The site on this lipocalin from Amblyomma poses a mixed chemical problem. A binder has to cover a hydrophobic helix face bordered by acidic side chains, while also satisfying the backbone hydrogen-bonding groups of a neighbouring strand.

Target sequence: MVYRNYEVDPYYGDSTYCANATQIGFDEQTTSVMTVEKGEEQWYAQCRFTSSPGYTVKNLVVVTNVKPVTWLQGFKQPQINFTMTAAYIECDNCRVFHQSYVEGGCTLWKPESKINEEQPCCEFVYDMLCGTSPKYHISKNC

Starting 85-residue minibinder: MRRREFFREYRRERLSGRRLRRMKVFLERFASRPAGRFGLPEPERRLLFRRIYFILEEMNEVFGLEEIFGRRLFRRYLRIFRRYL

Structure prediction before any mutation:
């Protein structure tokens, strides 16, 4: 996560923590198993990519608790059930999301390999959709 | 954010080189070959494109975007977004 227009996130932490998402598994039914780092904390989720009604683009990410498995026994995880709408996607470059659980909440994401690269189109779309300020930079000092 | 508040905030002085560059690159790509895909459902997508249209008009009146981009090219950009009014 590069920046967002709100300071505190119940899943990704406050603006003083790095928020990263890493795919650690994938099934053929487009379900990804993700680990999310929130500073020193870590939680696991299933991410299902789907389309809004009438859309051919996979524009929704449904994020839920992973199914119980042996290696998760003894872990305490928060209840996870939220959606992100991909307002603008440049595959392999950047993504702009609306967060279902934050009114007017937006996030900008880049792959780690491109975290320091400018992405003018995503940045412009973010500004038009979410406003130019405030911006809370999440990965600046990771 | 209300439309009026958005325009006031975006229109604030200091059209930085970065903001102008973001706008220029986006318009060039949107007019020729989109690099990305919009996932906002209607009417949210239409609202976004309307906002882009009105920002282009406001910034032209304040900063003279026609002179910066060239009149023909700027008018082409406006025409692309005009359909969302």
């Amino acid at each position: 996560m590069v920046y967002r227009n709100y300071e505190v996130d119940p899943y990704y932490g406050d603006s003083t923590y790095c928020a990263n998402a890493t795919q650690i598994g994938f099934d053929e039914q487009t379900t990804s198993v993700m680990t999310v780092e929130k500073g020193e904390e870590q939680w696991y989720a299933q991410c299902r990519f789907t389309s809004s009604p009438g859309y051919t683009v996979k524009n929704l990410v449904v994020v839920t608790n992973v199914k119980p498995v042996t290696w998760l026994q003894g872990f305490k995880q928060p209840q996870i059930n939220f959606t992100m709408t991909a307002a603008y996607i440049e595959c392999d470059n950047c993504r702009v999301f609306h967060q279902s659980y934050v009114e007017g909440g937006c996030t900008l994401w880049k792959p780690e390999s491109k975290i320091n690269e400018e992405q003018p189109c995503c940045e412009f779309v973010y500004d038009m959709l979410c406003g130019t300020s405030p911006k809370y930079h999440i990965s600046k000092n990771c | 954010m209300r439309r009026r508040e958005f325009f006031r905030e975006y229109r604030r002085e200091r059209l930085s080189g970065r903001r102008l560059r973001r706008m220029k690159v986006f318009l060039e790509r949107f007019a020729s070959r989109p690099a990305g895909r919009f996932g906002l459902p209607e009417p949210e997508r239409r609202l976004l494109f309307r906002r882009i249209y009105f920002i282009l008009e406001e910034m032209n009146e304040v900063f003279g975007l026609e002179e910066i981009f060239g009149r023909r090219l700027f008018r082409r950009y406006l025409r692309i977004f005009r359909r969302y009014l």

All structures and binding effects come from a computational model, not from measurement. Mutations are always in the binder, and each step starts from the current lead, the best design so far.

## Step 1

R to A at position 22 replaces an arginine salt-bridged to target E123 and D127; M to Q at 23 replaces a methionine against target F124. Predicted affinity is far lower, and no reliable pose emerges. Losing charge pairing and hydrophobic cover together may unseat binder helix 2.

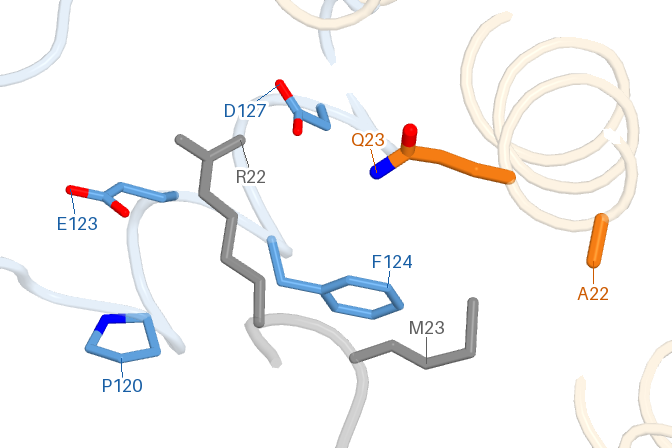
Mutations at 22 and 23 overlaid on the earlier pose, with old side chains gray, new ones orange, and target E123, F124 and D127 blue. Dashes in these pictures mark polar contacts in a single prediction; some don't hold up in repeat predictions, and the text doesn't count them.

## Step 2

Y to L at position 10 and L to I at 48 change residues touching target M128, plus T132 and L129 respectively. Computed binding goes down sharply. L10 has no stable partner and I48 keeps only L129, so uncovering M128 is a plausible cause.

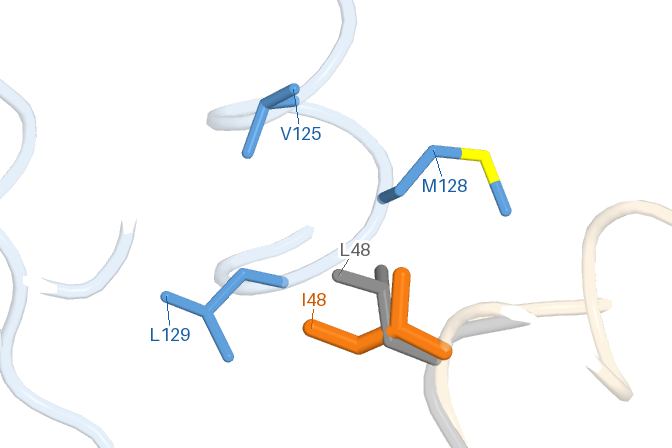
L to I at 48, beside target M128 and L129.

## Step 3

The mutations are E to D at position 9, F to L at 38 and G to A at 39. E9 hydrogen-bonds to target S133, F38 contacts target Y88 and V125, and G39's backbone bonds to target N59, A86 and A87. The variant ranks far lower. Its placement is uncertain, leaving the cause unresolved.

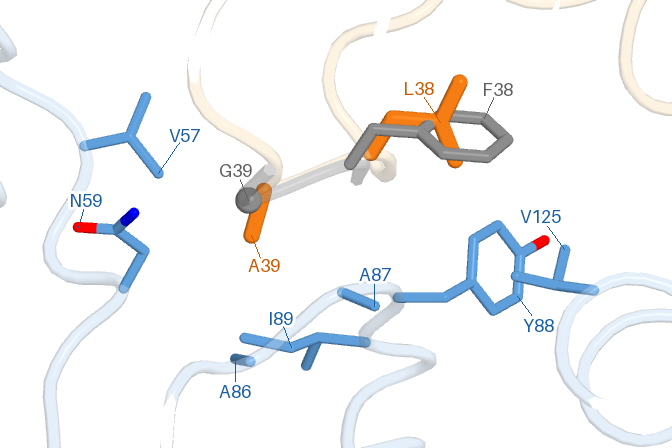
Mutations at 38 and 39, near target N59, Y88 and V125.

## Step 4

R to F at position 3, off the interface, accompanies R to N at 22 and R to E at 37. R22 pairs with target E123 and D127; R37 touches target V57 and bonds to I89, backbone to backbone. Predicted affinity is higher, and this becomes the current lead.

N22 hydrogen-bonds to E123, binder R18 gains a salt bridge to that same acid, and E37 preserves the strand contacts. Shedding arginines may ease repulsion within this very basic binder, though no mutation is isolated.

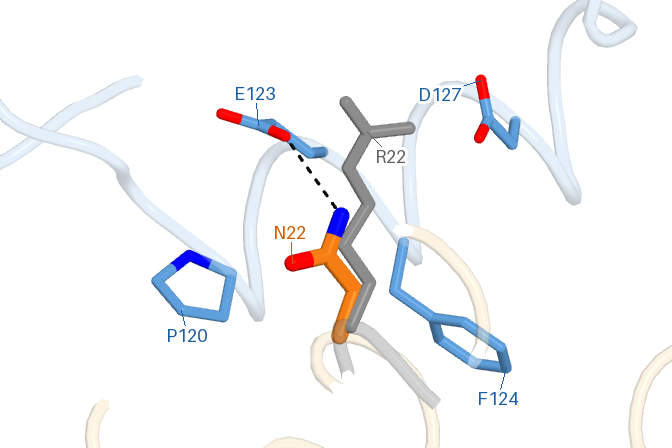
R to N at 22, facing target P120, E123 and D127.

## Step 5

N to K at position 22, R to L at 29 and I to F at 55 alter partners of target E123, E90 and M128, respectively. The modelled interface deteriorates markedly. K22 forms a salt bridge with E123, L29 loses the one with E90, and F55 additionally reaches target F124. The larger ring may disturb helix packing.

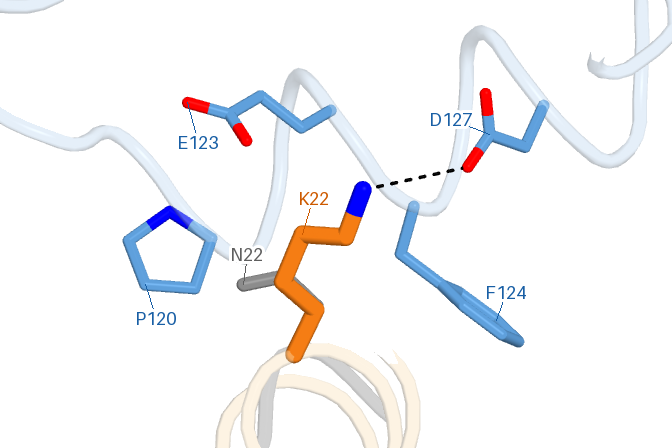
N to K at 22, with target P120 and E123.

## Step 6

This step makes E to R at position 9, L to I at 40 and I to V at 52. E9 bonds to target T132's backbone, L40 meets target Y55, A87 and L129, and I52 covers target F124 and M128. Computed binding falls steeply. R9 disengages and I40 retains only A87, while V52 keeps its partners. Branching near the backbone at 40 might distort the loop.

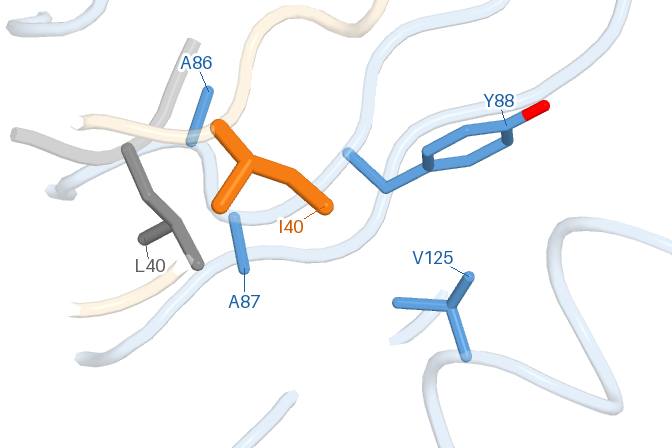
L to I at 40 near target A87, with the old binder overlaid on the new pose.

## Step 7

E to P at position 13 replaces a hydrogen-bond partner of target T132 and S133. G to A at 39 adds a methyl where the backbone meets target N59, A86 and A87. The modelled interface improves, and both mutations carry forward.

P13 makes no lasting contact. A39 loses the A86 hydrogen bond but nestles against target N59, A86 and I89, plausibly filling a small space. Proline may also contribute, but alanine alone now seems an unlikely explanation for step 3.

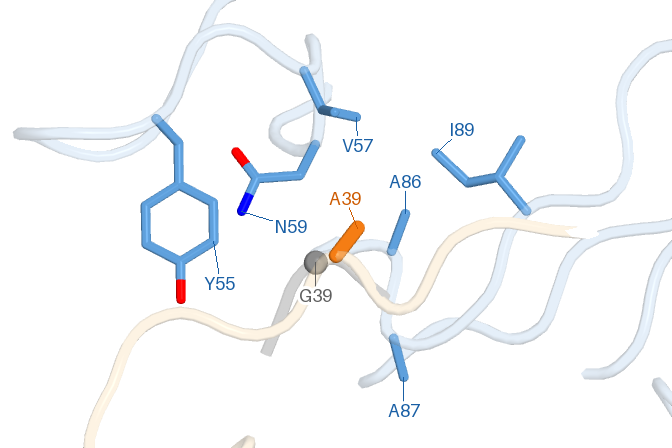
G to A at 39, among target N59, A86 and I89.

## Step 8

F to V at position 7, M to F at 23 and F to L at 38 come together. F7 grazes target T132, M23 touches target F124, and F38 spans target Y88 and V125. The set is expected to hurt considerably. V7 is out of contact and F23 stays on F124. L38 no longer reaches V125, possibly weakening the link between target strand and helix.

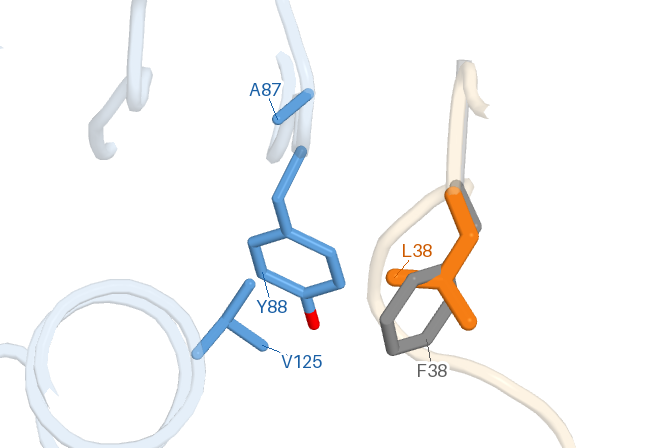
F to L at 38, with target Y88 and V125.

## Step 9

M to E at position 23, V to D at 25 and A to W at 35 change residues resting on target F124, P120 and E90, respectively. Predicted affinity is much lower, with no dependable pose. Burying carboxylates against nonpolar rings could be costly, as could tryptophan's bulk.

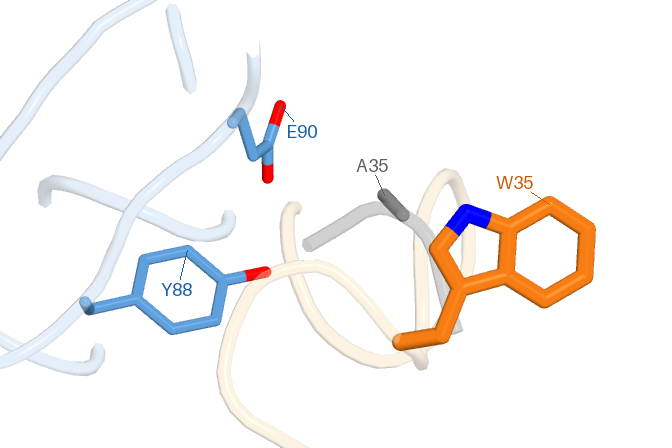
A to W at 35, superimposed on the earlier pose near target Y88 and E90.

## Step 10

The mutations are F to Y at position 6, R to N at 18 and F to Y at 26. F6 covers target D127, M128 and T132; R18 pairs with target E118 and E123; F26 sits against target C121, F124 and V125. This design ranks far below the current lead and cannot be placed reliably. A buried hydroxyl or lost charge pairing may be responsible.

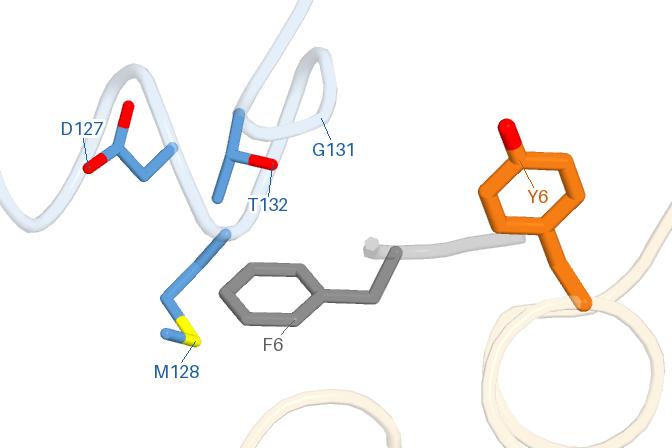
F to Y at 6, overlaid on the earlier pose beside target D127, M128 and T132.

## Step 11

N to F at position 22 and E to K at 37 affect contacts with target P120 and E123, and with target V57 and I89, respectively. Computed binding drops substantially. F22 extends to target E118 but cannot hydrogen-bond to E123, and K37 trades its partners for target Y88. The added packing apparently fails to replace the lost hydrogen bonds.

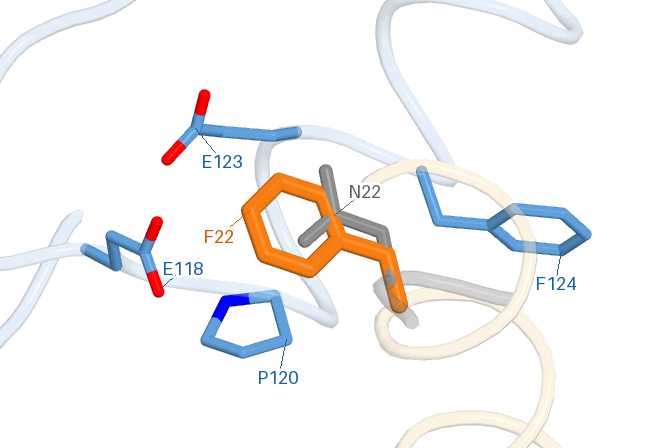
N to F at 22, near target E118, P120 and E123.

## Step 12

Three arginines change: R to K at position 8, R to E at 18 and R to I at 45. R8 touches target S133, R18 pairs with target E118 and E123, and R45 brushes target Y55. The variant ranks lower. K8 and I45 lack stable contacts, and E18 sits near E123, suggesting that repulsion replaces attraction.

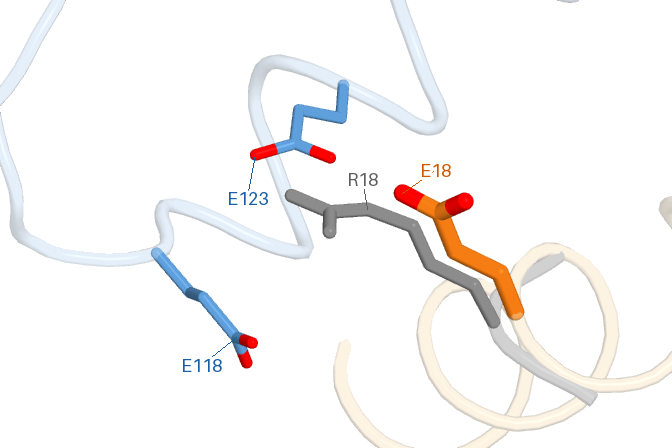
R to E at 18, beside target E118 and E123.

## Step 13

E to D at position 9, now without a regular partner, accompanies F to L at 38, which touches target Y88 and V125. Predicted affinity is far lower. D9 remains unengaged, L38 again loses V125, and binder I52 leaves target M128. Though not fully isolated, the loss of the aromatic ring is the likeliest cause.

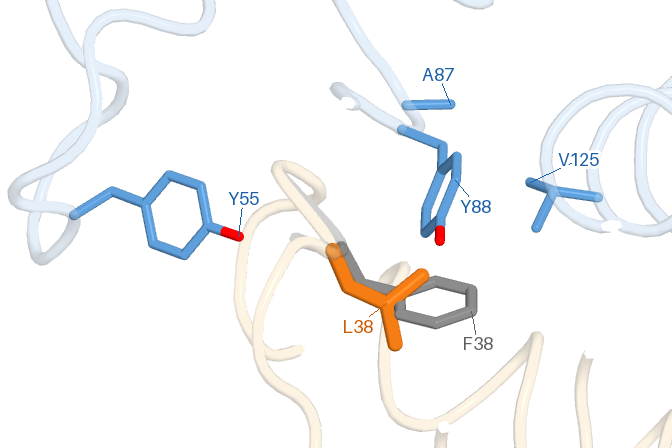
F to L at 38, near target A87, Y88 and V125.

## Step 14

F to L at position 26 joins G to H at 36 and E to V at 42. F26 covers target C121, F124 and V125, while the backbones of G36 and E42 bond to target Y88 and Y55. These mutations are expected to hurt greatly. No trustworthy pose results; reduced helix coverage and strain from replacing glycine are both possible.

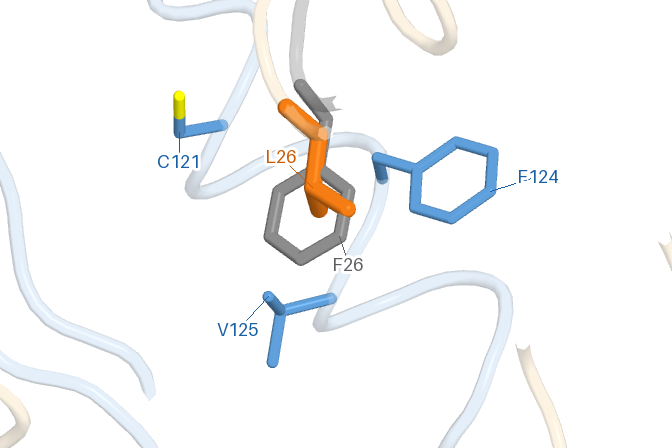
F to L at 26, with target C121, F124 and V125.

## Step 15

F to M at position 26 and R to Y at 29 change neighbours of target C121; A to Y at 35 changes one of target E90. Computed binding plunges, leaving no well-defined pose. Methionine may lack the flat surface needed at 26, or the tyrosines may crowd the interface.

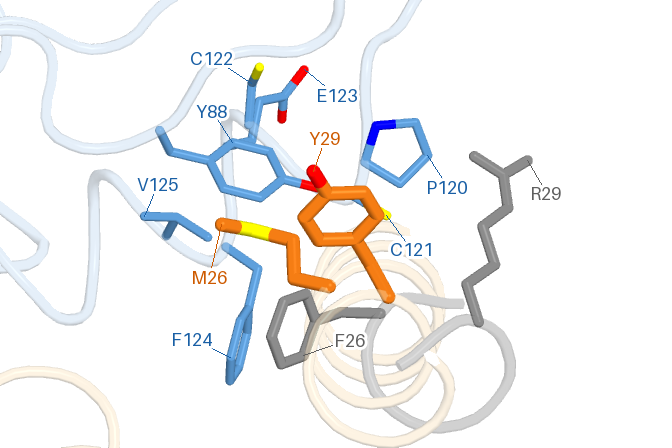
Mutations at 26 and 29, superimposed on the earlier pose near target C121, F124 and V125.

## Step 16

This step makes E to L at position 37, R to W at 51 and I to L at 55. E37 meets target V57 and I89, R51 bonds to the backbones of target M128 and L129, and I55 touches M128. The modelled interface deteriorates severely. L37 keeps its contacts, but W51 only skims M128 and L55 shifts to target F124. Losing hold of the helix end probably matters.

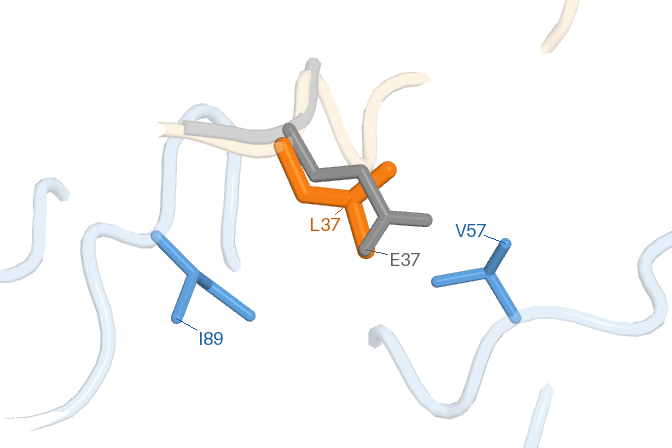
E to L at 37, beside target V57 and I89.

## Step 17

M to F at position 23, against target F124, accompanies F to Y at 54, off the interface. The pair ranks much lower. F23 still touches F124 and Y54 stays unengaged, while binder M1 and A35 lose target G131 and E90. These small changes do not clearly explain the drop.

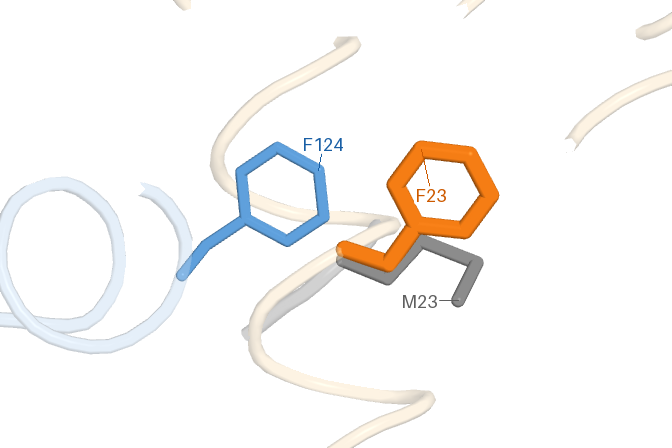
M to F at 23, next to target F124.

## Step 18

The mutations are R to Y at position 18, A to D at 39 and R to I at 51. R18 pairs with target E118 and E123, A39 fits against target N59, A86 and I89, and R51 bonds to target M128 and L129. Predicted affinity falls sharply, and the pose is undetermined. Losing both arginines' polar interactions while burying a charge could explain it.

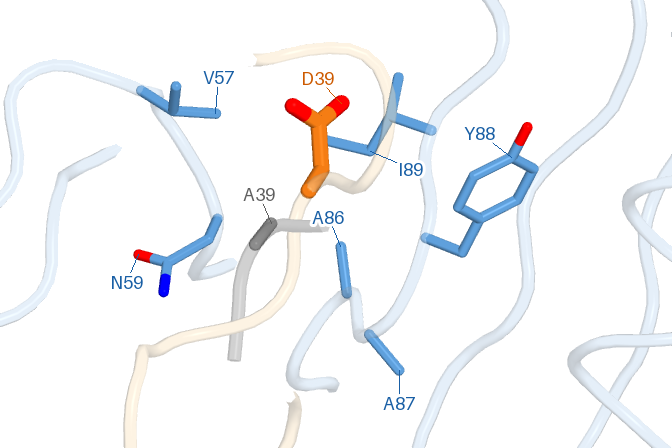
A to D at 39, overlaid on the earlier pose among target N59, A86 and I89.

## What the predictions favor

The best design comes from step 7 and carries F3, P13, N22, E37 and A39: MRFREFFREYRRPRLSGRRLRNMKVFLERFASRPAGEFALPEPERRLLFRRIYFILEEMNEVFGLEEIFGRRLFRRYLRIFRRYL

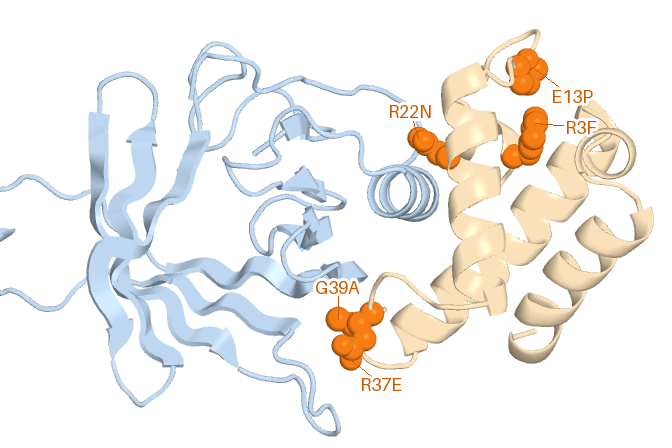
The final complex, with the target pale blue, the binder pale orange and side chains differing from the start as orange spheres.

Because mutations come in groups, individual preferences remain inferences. The predictions favor hydrophobic cover of target F124, V125, M128 and L129, supplied by binder F6, M23, F26, L48, I52 and I55. Phenylalanine at 38, spanning target Y88 and V125, has the most consistent support.

Along the target strand, they favor backbone hydrogen bonds from binder positions 37 and 39, with a small side chain at 39 and leucine at 40. At the rim, binder R18 complements target E118 and E123, neutral N22 suffices beside E123, and R51 bonds to the helix's terminal backbone.

The changes to avoid, by these predictions, are shrinking the central aromatics, putting acids against nonpolar patches or target glutamates, and adding bulky rings at binder positions 22, 23, 35, 51 or 55.